Designing a minibinder against a bacterial SpoVG family protein

The site on this bacterial SpoVG family protein posed a mixed chemical problem. It was rich in positively charged arginines, yet it also presented bare backbone groups and several hydrophobic side chains, and a binder had to accommodate them all.

The target sequence: MVVKILPNDSGNPPGKLADAELHFDQEPLAGLKLIGFAVWERRGKPGRNVTFPARQYSVNGERRSFALLRPVTELTAQERLRELILAAYADHEADVAVAK

The starting minibinder, 94 residues long: GKITKEDIKDFLDDKFDLANDDEAEMAFDLVKELYNKFSSDEEAKKYLEKILKDRYGEDYGEMLLNAAVKLGSKEKVIDVFIKALELYKKYINQ

Predicted starting complex, target first:
């Protein structure tokens, strides 16, 4: 599995640094990708956060988001994937910095 | 000083490390829902327990799950929301 970083050059929405995708190379997911991850600046402090694929909707004017990728049993399963995405983004930043 | 919506969003973000402004808005909307639907903190707690029980509030994206992981328990997430609800009561009544 490879994490692909797609930098957000548009500046919209504010605070979004990149989209991220998971590209699979082992069966049964080989040749497929999962899209909809994003890397964000933290609100008013240093560092980054990651959002996972979700469908957004409203109920009576209230925001809702239906998560598409969630842990089955171990809650920390998402954290390992979050760390992988953040590491891939850090590598992307380092590569851009060297190229300058 | 007056309490603002942004102050409540900042409180929630400080406790939960929310991922972006959309999550902060969704967290605020949940506090607003608790205020509008329930007359007591006990009722609000029971509602929060229900939405966290099996799926960590899957209709709230990753927000409630991530908060529970960060704080180490569902009970701590509920406590933060009850504190935010008390801030919301002041915000509305000022």
């Amino acid at each position: 599995m490879v994490v692909k970083i797609l930098p957000n050059d548009s500046g919209n929405p504010p605070g979004k640094l990149a989209d991220a995708e998971l590209h699979f190379d082992q069966e049964p997911l080989a040749g497929l990708k999962l899209i909809g991850f994003a890397v964000w600046e933290r609100r008013g402090k240093p560092g980054r956060n990651v959002t996972f694929p979700a469908r957004q909707y409203s109920v009576n004017g209230e925001r809702r988001s239906f998560a598409l990728l969630r842990p089955v049993t171990e809650l920390t399963a998402q954290e390992r994937l979050r760390e992988l995405i953040l590491a891939a983004y850090a590598d992307h930043e380092a590569d851009v910095a060297v190229a300058k | 000083g007056k309490i603002t919506k942004e102050d409540i969003k900042d409180f929630l973000d400080d406790k939960f490390d929310l991922a972006n402004d959309d999550e902060a808005e969704m967290a605020f909307d949940l506090v607003k829902e608790l205020y509008n639907k329930f007359s007591s903190d006990e009722e609000a707690k029971k509602y929060l327990e229900k939405i966290l029980k099996d799926r960590y509030g899957e209709d709230y994206g990753e927000m409630l799950l991530n908060a529970a992981v960060k704080l180490g328990s569902k009970e701590k997430v509920i406590d933060v929301f009850i504190k935010a609800l008390e801030l919301y009561k002041k915000y509305i009544n000022q």

Every structure and outcome described here came from computation, and none was checked at the bench. In the starting model, acidic residues in and between binder helices 1 and 2 faced the target's Arg42, Arg43, Arg63 and Arg64. A later binder loop ran along the target strand carrying Ser65 and Ala67, then led into helix 4. A script chose each swap and applied it to the parent sequence, meaning the best design up to that point.

1. The first candidate, with methionine in place of Ala19, was predicted to impair binding. This loop alanine had only grazed the target's Trp40, Glu41, Asn49, Val50 and Thr51. With so many neighbours, there may have been little room for a longer side chain, though the variant gave no reliable structure to check.

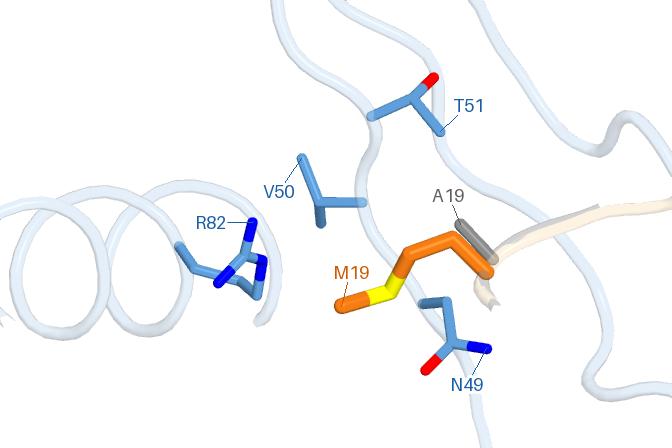
Methionine (orange) in place of the binder's Ala19 (gray), with target residues including Asn49, Val50 and Thr51 in blue. The close-ups each come from a single predicted structure, whose polar contacts are dashed; the text goes by what most predictions agree on, which may be fewer bonds.

2. Tryptophan in place of Asn20 scored far below the parent sequence. The asparagine, in the same loop, had rested against the target's Trp40, and after the swap the binder could not be placed with confidence. A bulky ring was apparently a poor substitute for the compact amide.

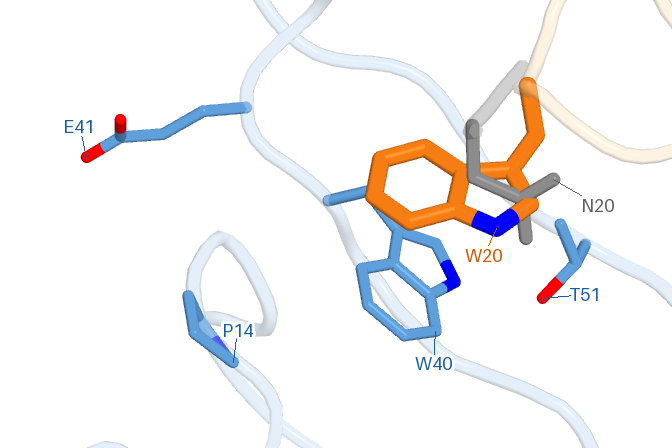
Tryptophan in place of the binder's Asn20, with target Pro14, Trp40, Glu41 and Thr51.

3. With tyrosine in place of Met26, predicted affinity was essentially unchanged. Either side chain reached from helix 2 to lie against target Arg63, Arg64 and Ser65. Elsewhere, binder Asp17 gained a salt bridge to target Lys45, while losses included binder Asp29's hydrogen bond to the target backbone, so the changes may have cancelled.

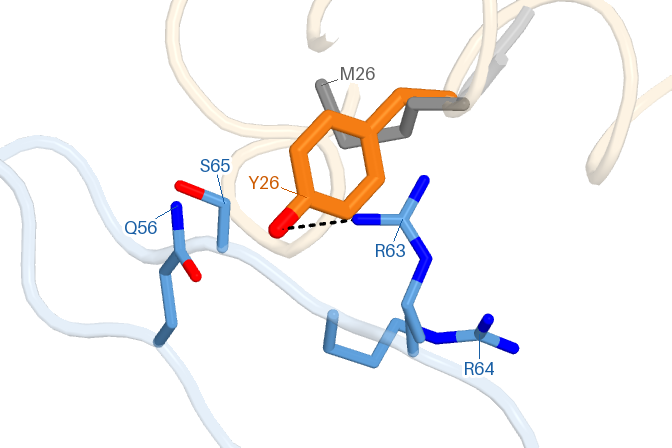
Tyrosine in place of the binder's Met26, with target Arg63, Arg64 and Ser65.

4. Glutamine in place of Leu18 was predicted to diminish binding sharply, and no dependable complex emerged. This loop leucine had bonded to target Asn49 through its backbone, which glutamine could also do, so the contacts did not explain the loss. Perhaps the hydrophobic side chain helped hold the binder's own loop in shape.

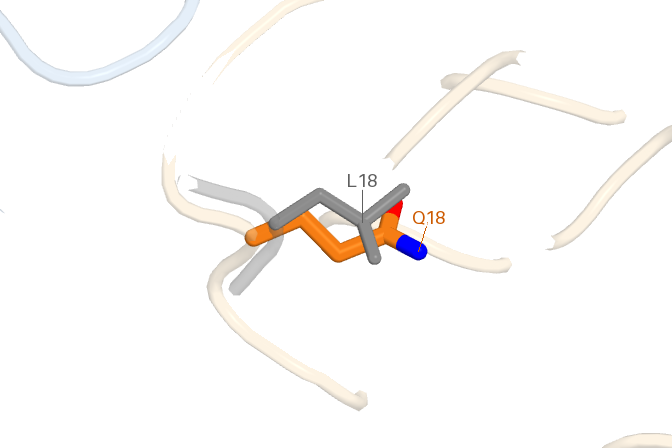
Glutamine in place of the binder's Leu18, with no target residue near enough to show.

5. Asparagine in place of Asp17 scored about level with the parent sequence. The loop aspartate had leaned on target Arg42 and formed a salt bridge with it, whereas the neutral amide made a hydrogen bond. A polar partner seemed sufficient there, even without a charge.

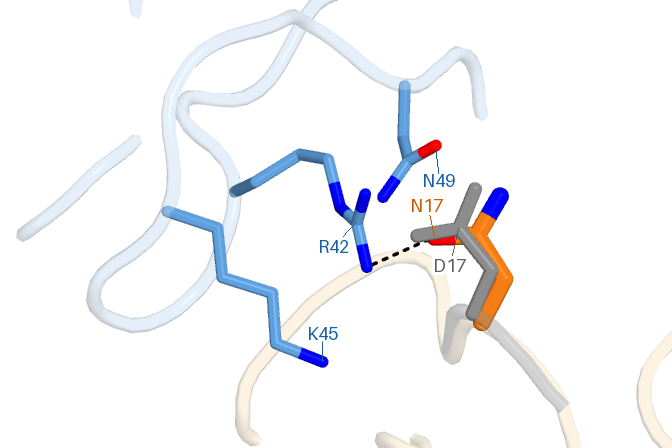
Asparagine in place of the binder's Asp17, with target Arg42, Lys45 and Asn49.

6. Predicted affinity was lower with valine in place of Tyr60. From the strand-facing loop, the tyrosine had lain against target Arg64 and hydrogen-bonded to it, while pairing backbone to backbone with target Ser65. The variant's placement was uncertain, but a short, nonpolar valine probably could not engage the arginine in the same way.

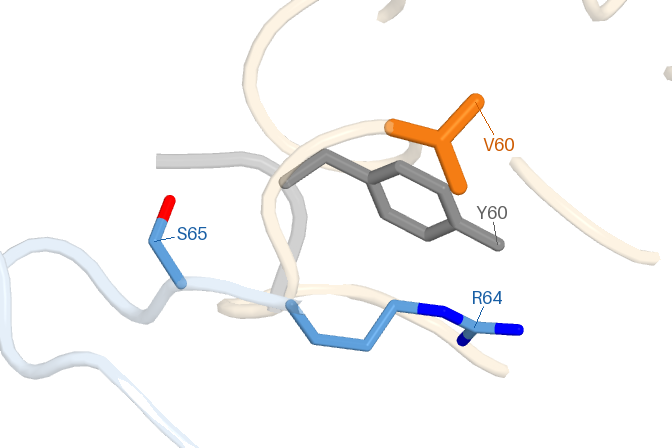
Valine in place of the binder's Tyr60, with target Arg64 and Ser65.

7. Asparagine in place of Leu65 made little difference to predicted binding. On helix 4, the leucine had touched target Pro71 and Leu75. Asparagine gave up the proline but stayed against Leu75, hydrogen-bonding to its backbone and to target Gln78. These polar contacts may have offset the lost hydrophobic one.

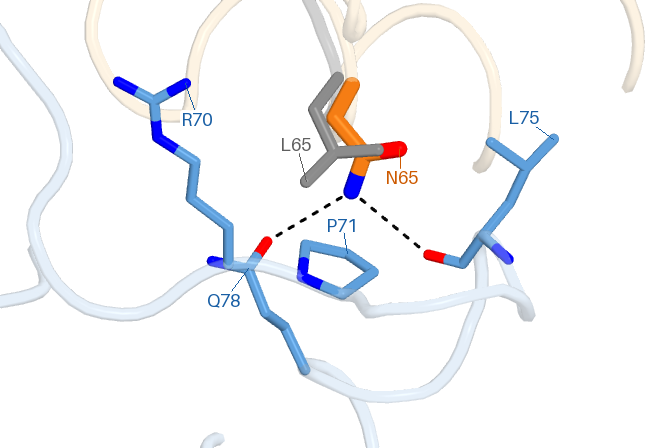
Asparagine in place of the binder's Leu65, with target Arg70, Pro71, Leu75 and Gln78.

8. The candidate with tryptophan in place of Leu65 scored about even with the parent sequence. Its ring spread across target Ala67 and Arg70 as well as Pro71 and Leu75. As with asparagine, target Arg70 gained a salt bridge to binder Glu58 but lost hydrogen bonds to the backbone of binder Tyr56 and Gly61. Broader contact brought no net benefit, and the starting design remained the parent sequence.

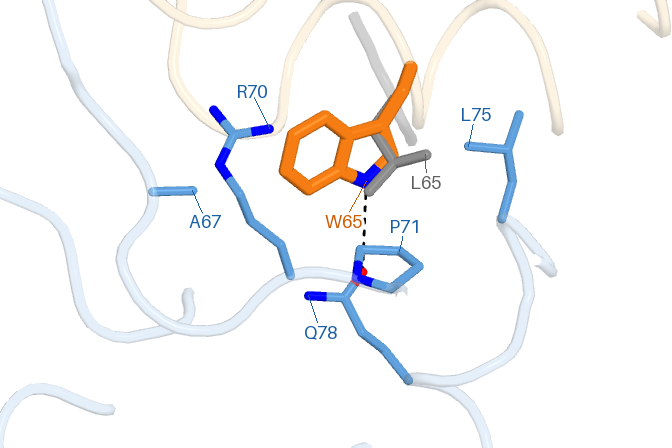
Tryptophan in place of the binder's Leu65, with target Ala67, Arg70, Pro71 and Leu75.

9. Aspartate in place of Glu62 was predicted to improve binding, and this candidate became the parent sequence. The helix 4 glutamate had rested on target Phe52. Aspartate, one carbon shorter, instead formed a salt bridge with target Arg70 and a hydrogen bond with target Gln78. Binder Leu65 also settled against that arginine, although binder Asn66 lost its hydrogen bond to target Arg82. The likely advantage was that the same charge now had suitable partners.

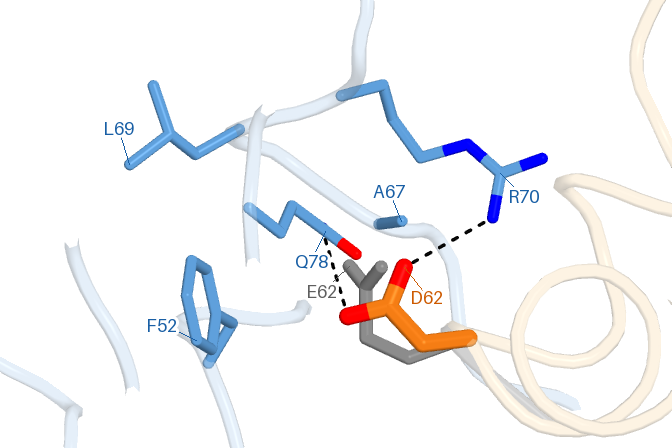
Aspartate in place of the binder's Glu62, with target Phe52, Arg70 and Gln78.

10. On the new parent sequence, phenylalanine in place of Leu65 gave a much lower predicted affinity. Leucine had been nestled against target Arg70, Pro71 and Leu75, and the variant found no trustworthy binding position. Size alone was an unconvincing explanation, since tryptophan had been tolerated earlier. Binder Asp62 may have made this corner less forgiving, but the contacts did not settle the question.

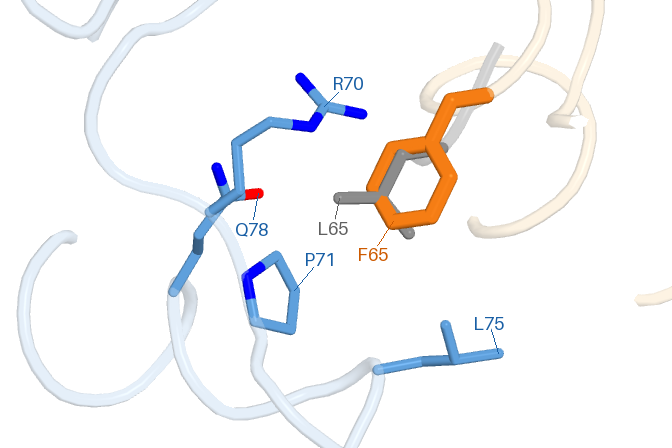
Phenylalanine in place of the binder's Leu65, with target Arg70, Pro71, Leu75 and Gln78.

11. Isoleucine in place of Lys9 left predicted binding much as it was, and was not kept. The helix 1 lysine had put a positive charge near target Arg43, which isoleucine merely brushed. Any repulsion may already have been cushioned by the binder acids surrounding that arginine.

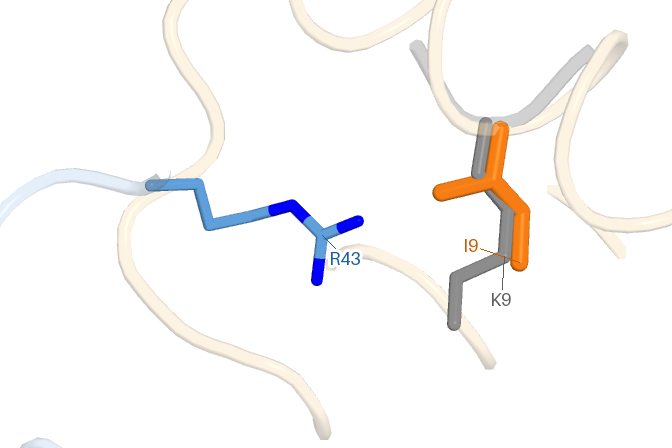
Isoleucine in place of the binder's Lys9, with target Arg43.

12. Arginine in place of Asp62 scored below the parent sequence. It lay against target Phe52, Ala67 and Gln78 and hydrogen-bonded to the backbone of target Leu69, but gave up the salt bridge to target Arg70. That arginine also lost its bonds to the backbone of binder Arg55 and Gly61. The added packing apparently could not pay for reversing the charge.

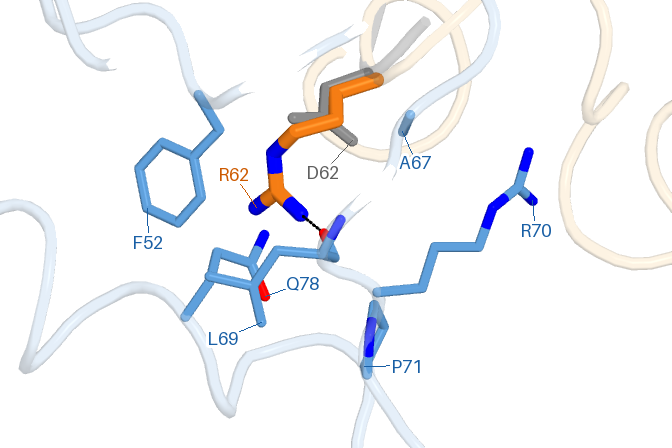
Arginine in place of the binder's Asp62, with target Phe52, Ala67, Leu69, Arg70 and Gln78.

13. Serine in place of Asn20 was predicted to impair binding severely, leaving the arrangement of the complex in doubt. Serine may have been too short to reproduce asparagine's contact with target Trp40. Since both a larger and a smaller residue had fared badly, this loop position seemed to need a particular fit.

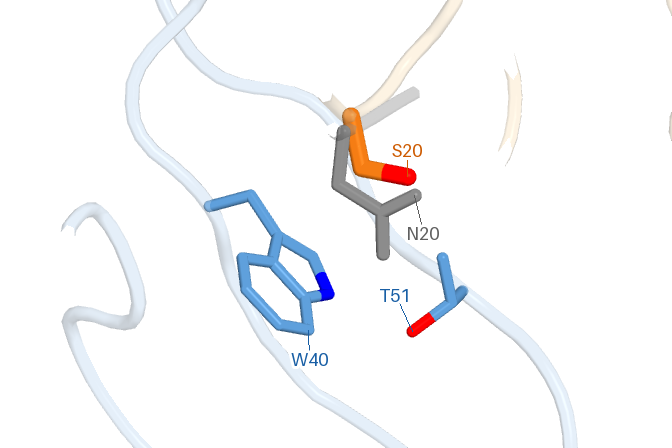
Serine in place of the binder's Asn20, overlaid on the earlier design's pose, with target Trp40 and Thr51.

14. With aspartate in place of Asn66, predicted affinity was far lower, and no convincing complex appeared. This helix 4 asparagine had only skimmed target Gln78 and Arg82, contacts too faint to explain the result. One possibility was repulsion between the new charge and target Glu79 or the binder's own Asp62.

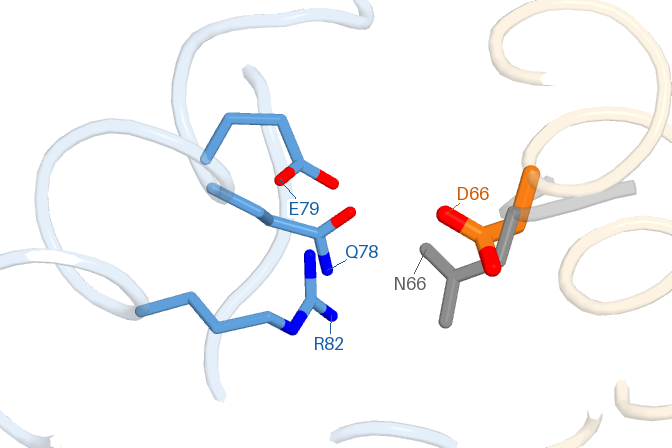
Aspartate in place of the binder's Asn66, with target Gln78, Glu79 and Arg82.

15. Glutamate in place of Gly61 was predicted to diminish binding greatly. The glycine's backbone had hydrogen-bonded to the backbone of target Ser65 and to target Arg70. The variant could not be positioned reliably, but a loop lying so close to the target plausibly needed glycine's small size or its unusual backbone freedom.

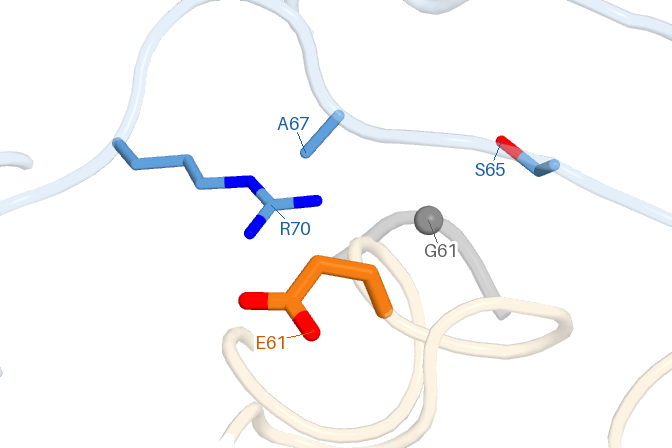
Glutamate in place of the binder's Gly61, with target Ser65, Ala67 and Arg70.

16. Valine in place of Glu58 was predicted to boost binding substantially, and the swap was kept. In the parent sequence, this loop glutamate had simply rested on target Phe66. Valine fitted against target Phe66, Ala67 and Arg70, and recovered a backbone hydrogen bond with Ala67 seen in the starting design. Being hydrophobic and inclined to an extended backbone, valine probably suited both the aromatic neighbour and the pairing with the strand.

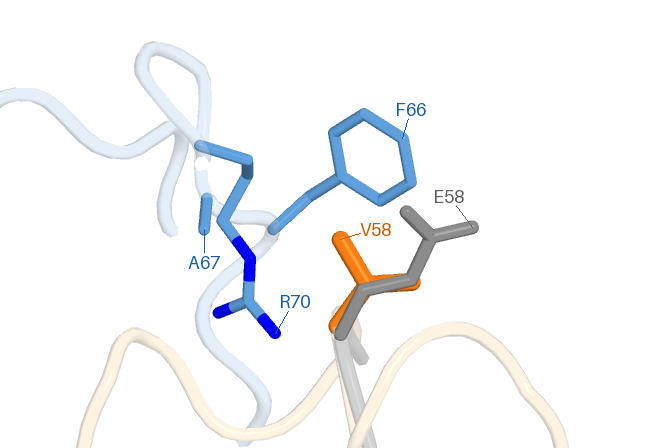
Valine in place of the binder's Glu58, with target Phe66, Ala67 and Arg70.

That candidate was the best overall, carrying aspartate in place of Glu62 and valine in place of Glu58. It scored far above the starting design, and its interface was predicted with confidence.

The final sequence: GKITKEDIKDFLDDKFDLANDDEAEMAFDLVKELYNKFSSDEEAKKYLEKILKDRYGVDYGDMLLNAAVKLGSKEKVIDVFIKALELYKKYINQ

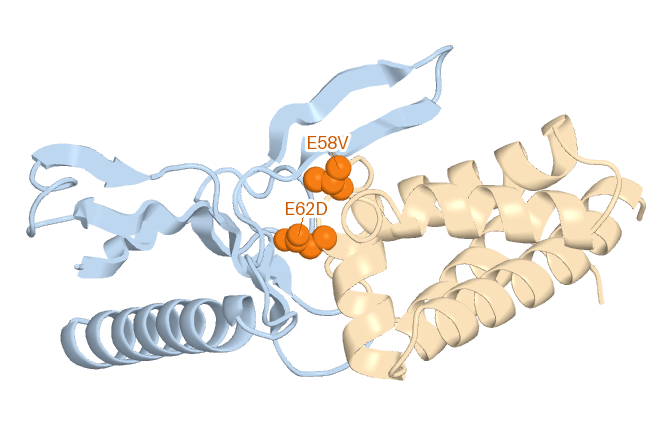
The whole final complex, with the target pale blue, the binder pale orange, and the binder's Val58 and Asp62 side chains as orange spheres.

What, then, did this target want from a binder? The predictions favored a loop paired backbone to backbone with the target's Ser65 and Ala67. On the binder, that meant a compact hydrophobic Val58, a hydrogen-bonding Asp59, an aromatic Tyr60 and a minimal Gly61, followed by a short acid, Asp62, to meet target Arg70 and Gln78. In the binder's other contacting loop, they favored keeping hydrophobic Leu18, small Ala19 and the amide of Asn20, which lay against target Trp40.

Acidic binder residues faced the target's Arg43, Arg63 and Arg64 in both the starting and final models, although no swap tested them. Binder positions 9, 17 and 26 each tolerated the one alternative tried. Position 65 accepted asparagine or tryptophan alongside Glu62 but not phenylalanine alongside Asp62, leaving leucine the safest choice. Finally, the predictions argued against a side chain at binder position 61, a positive charge at 62 or an acid at 66, and against assuming that more contact alone would make a better design.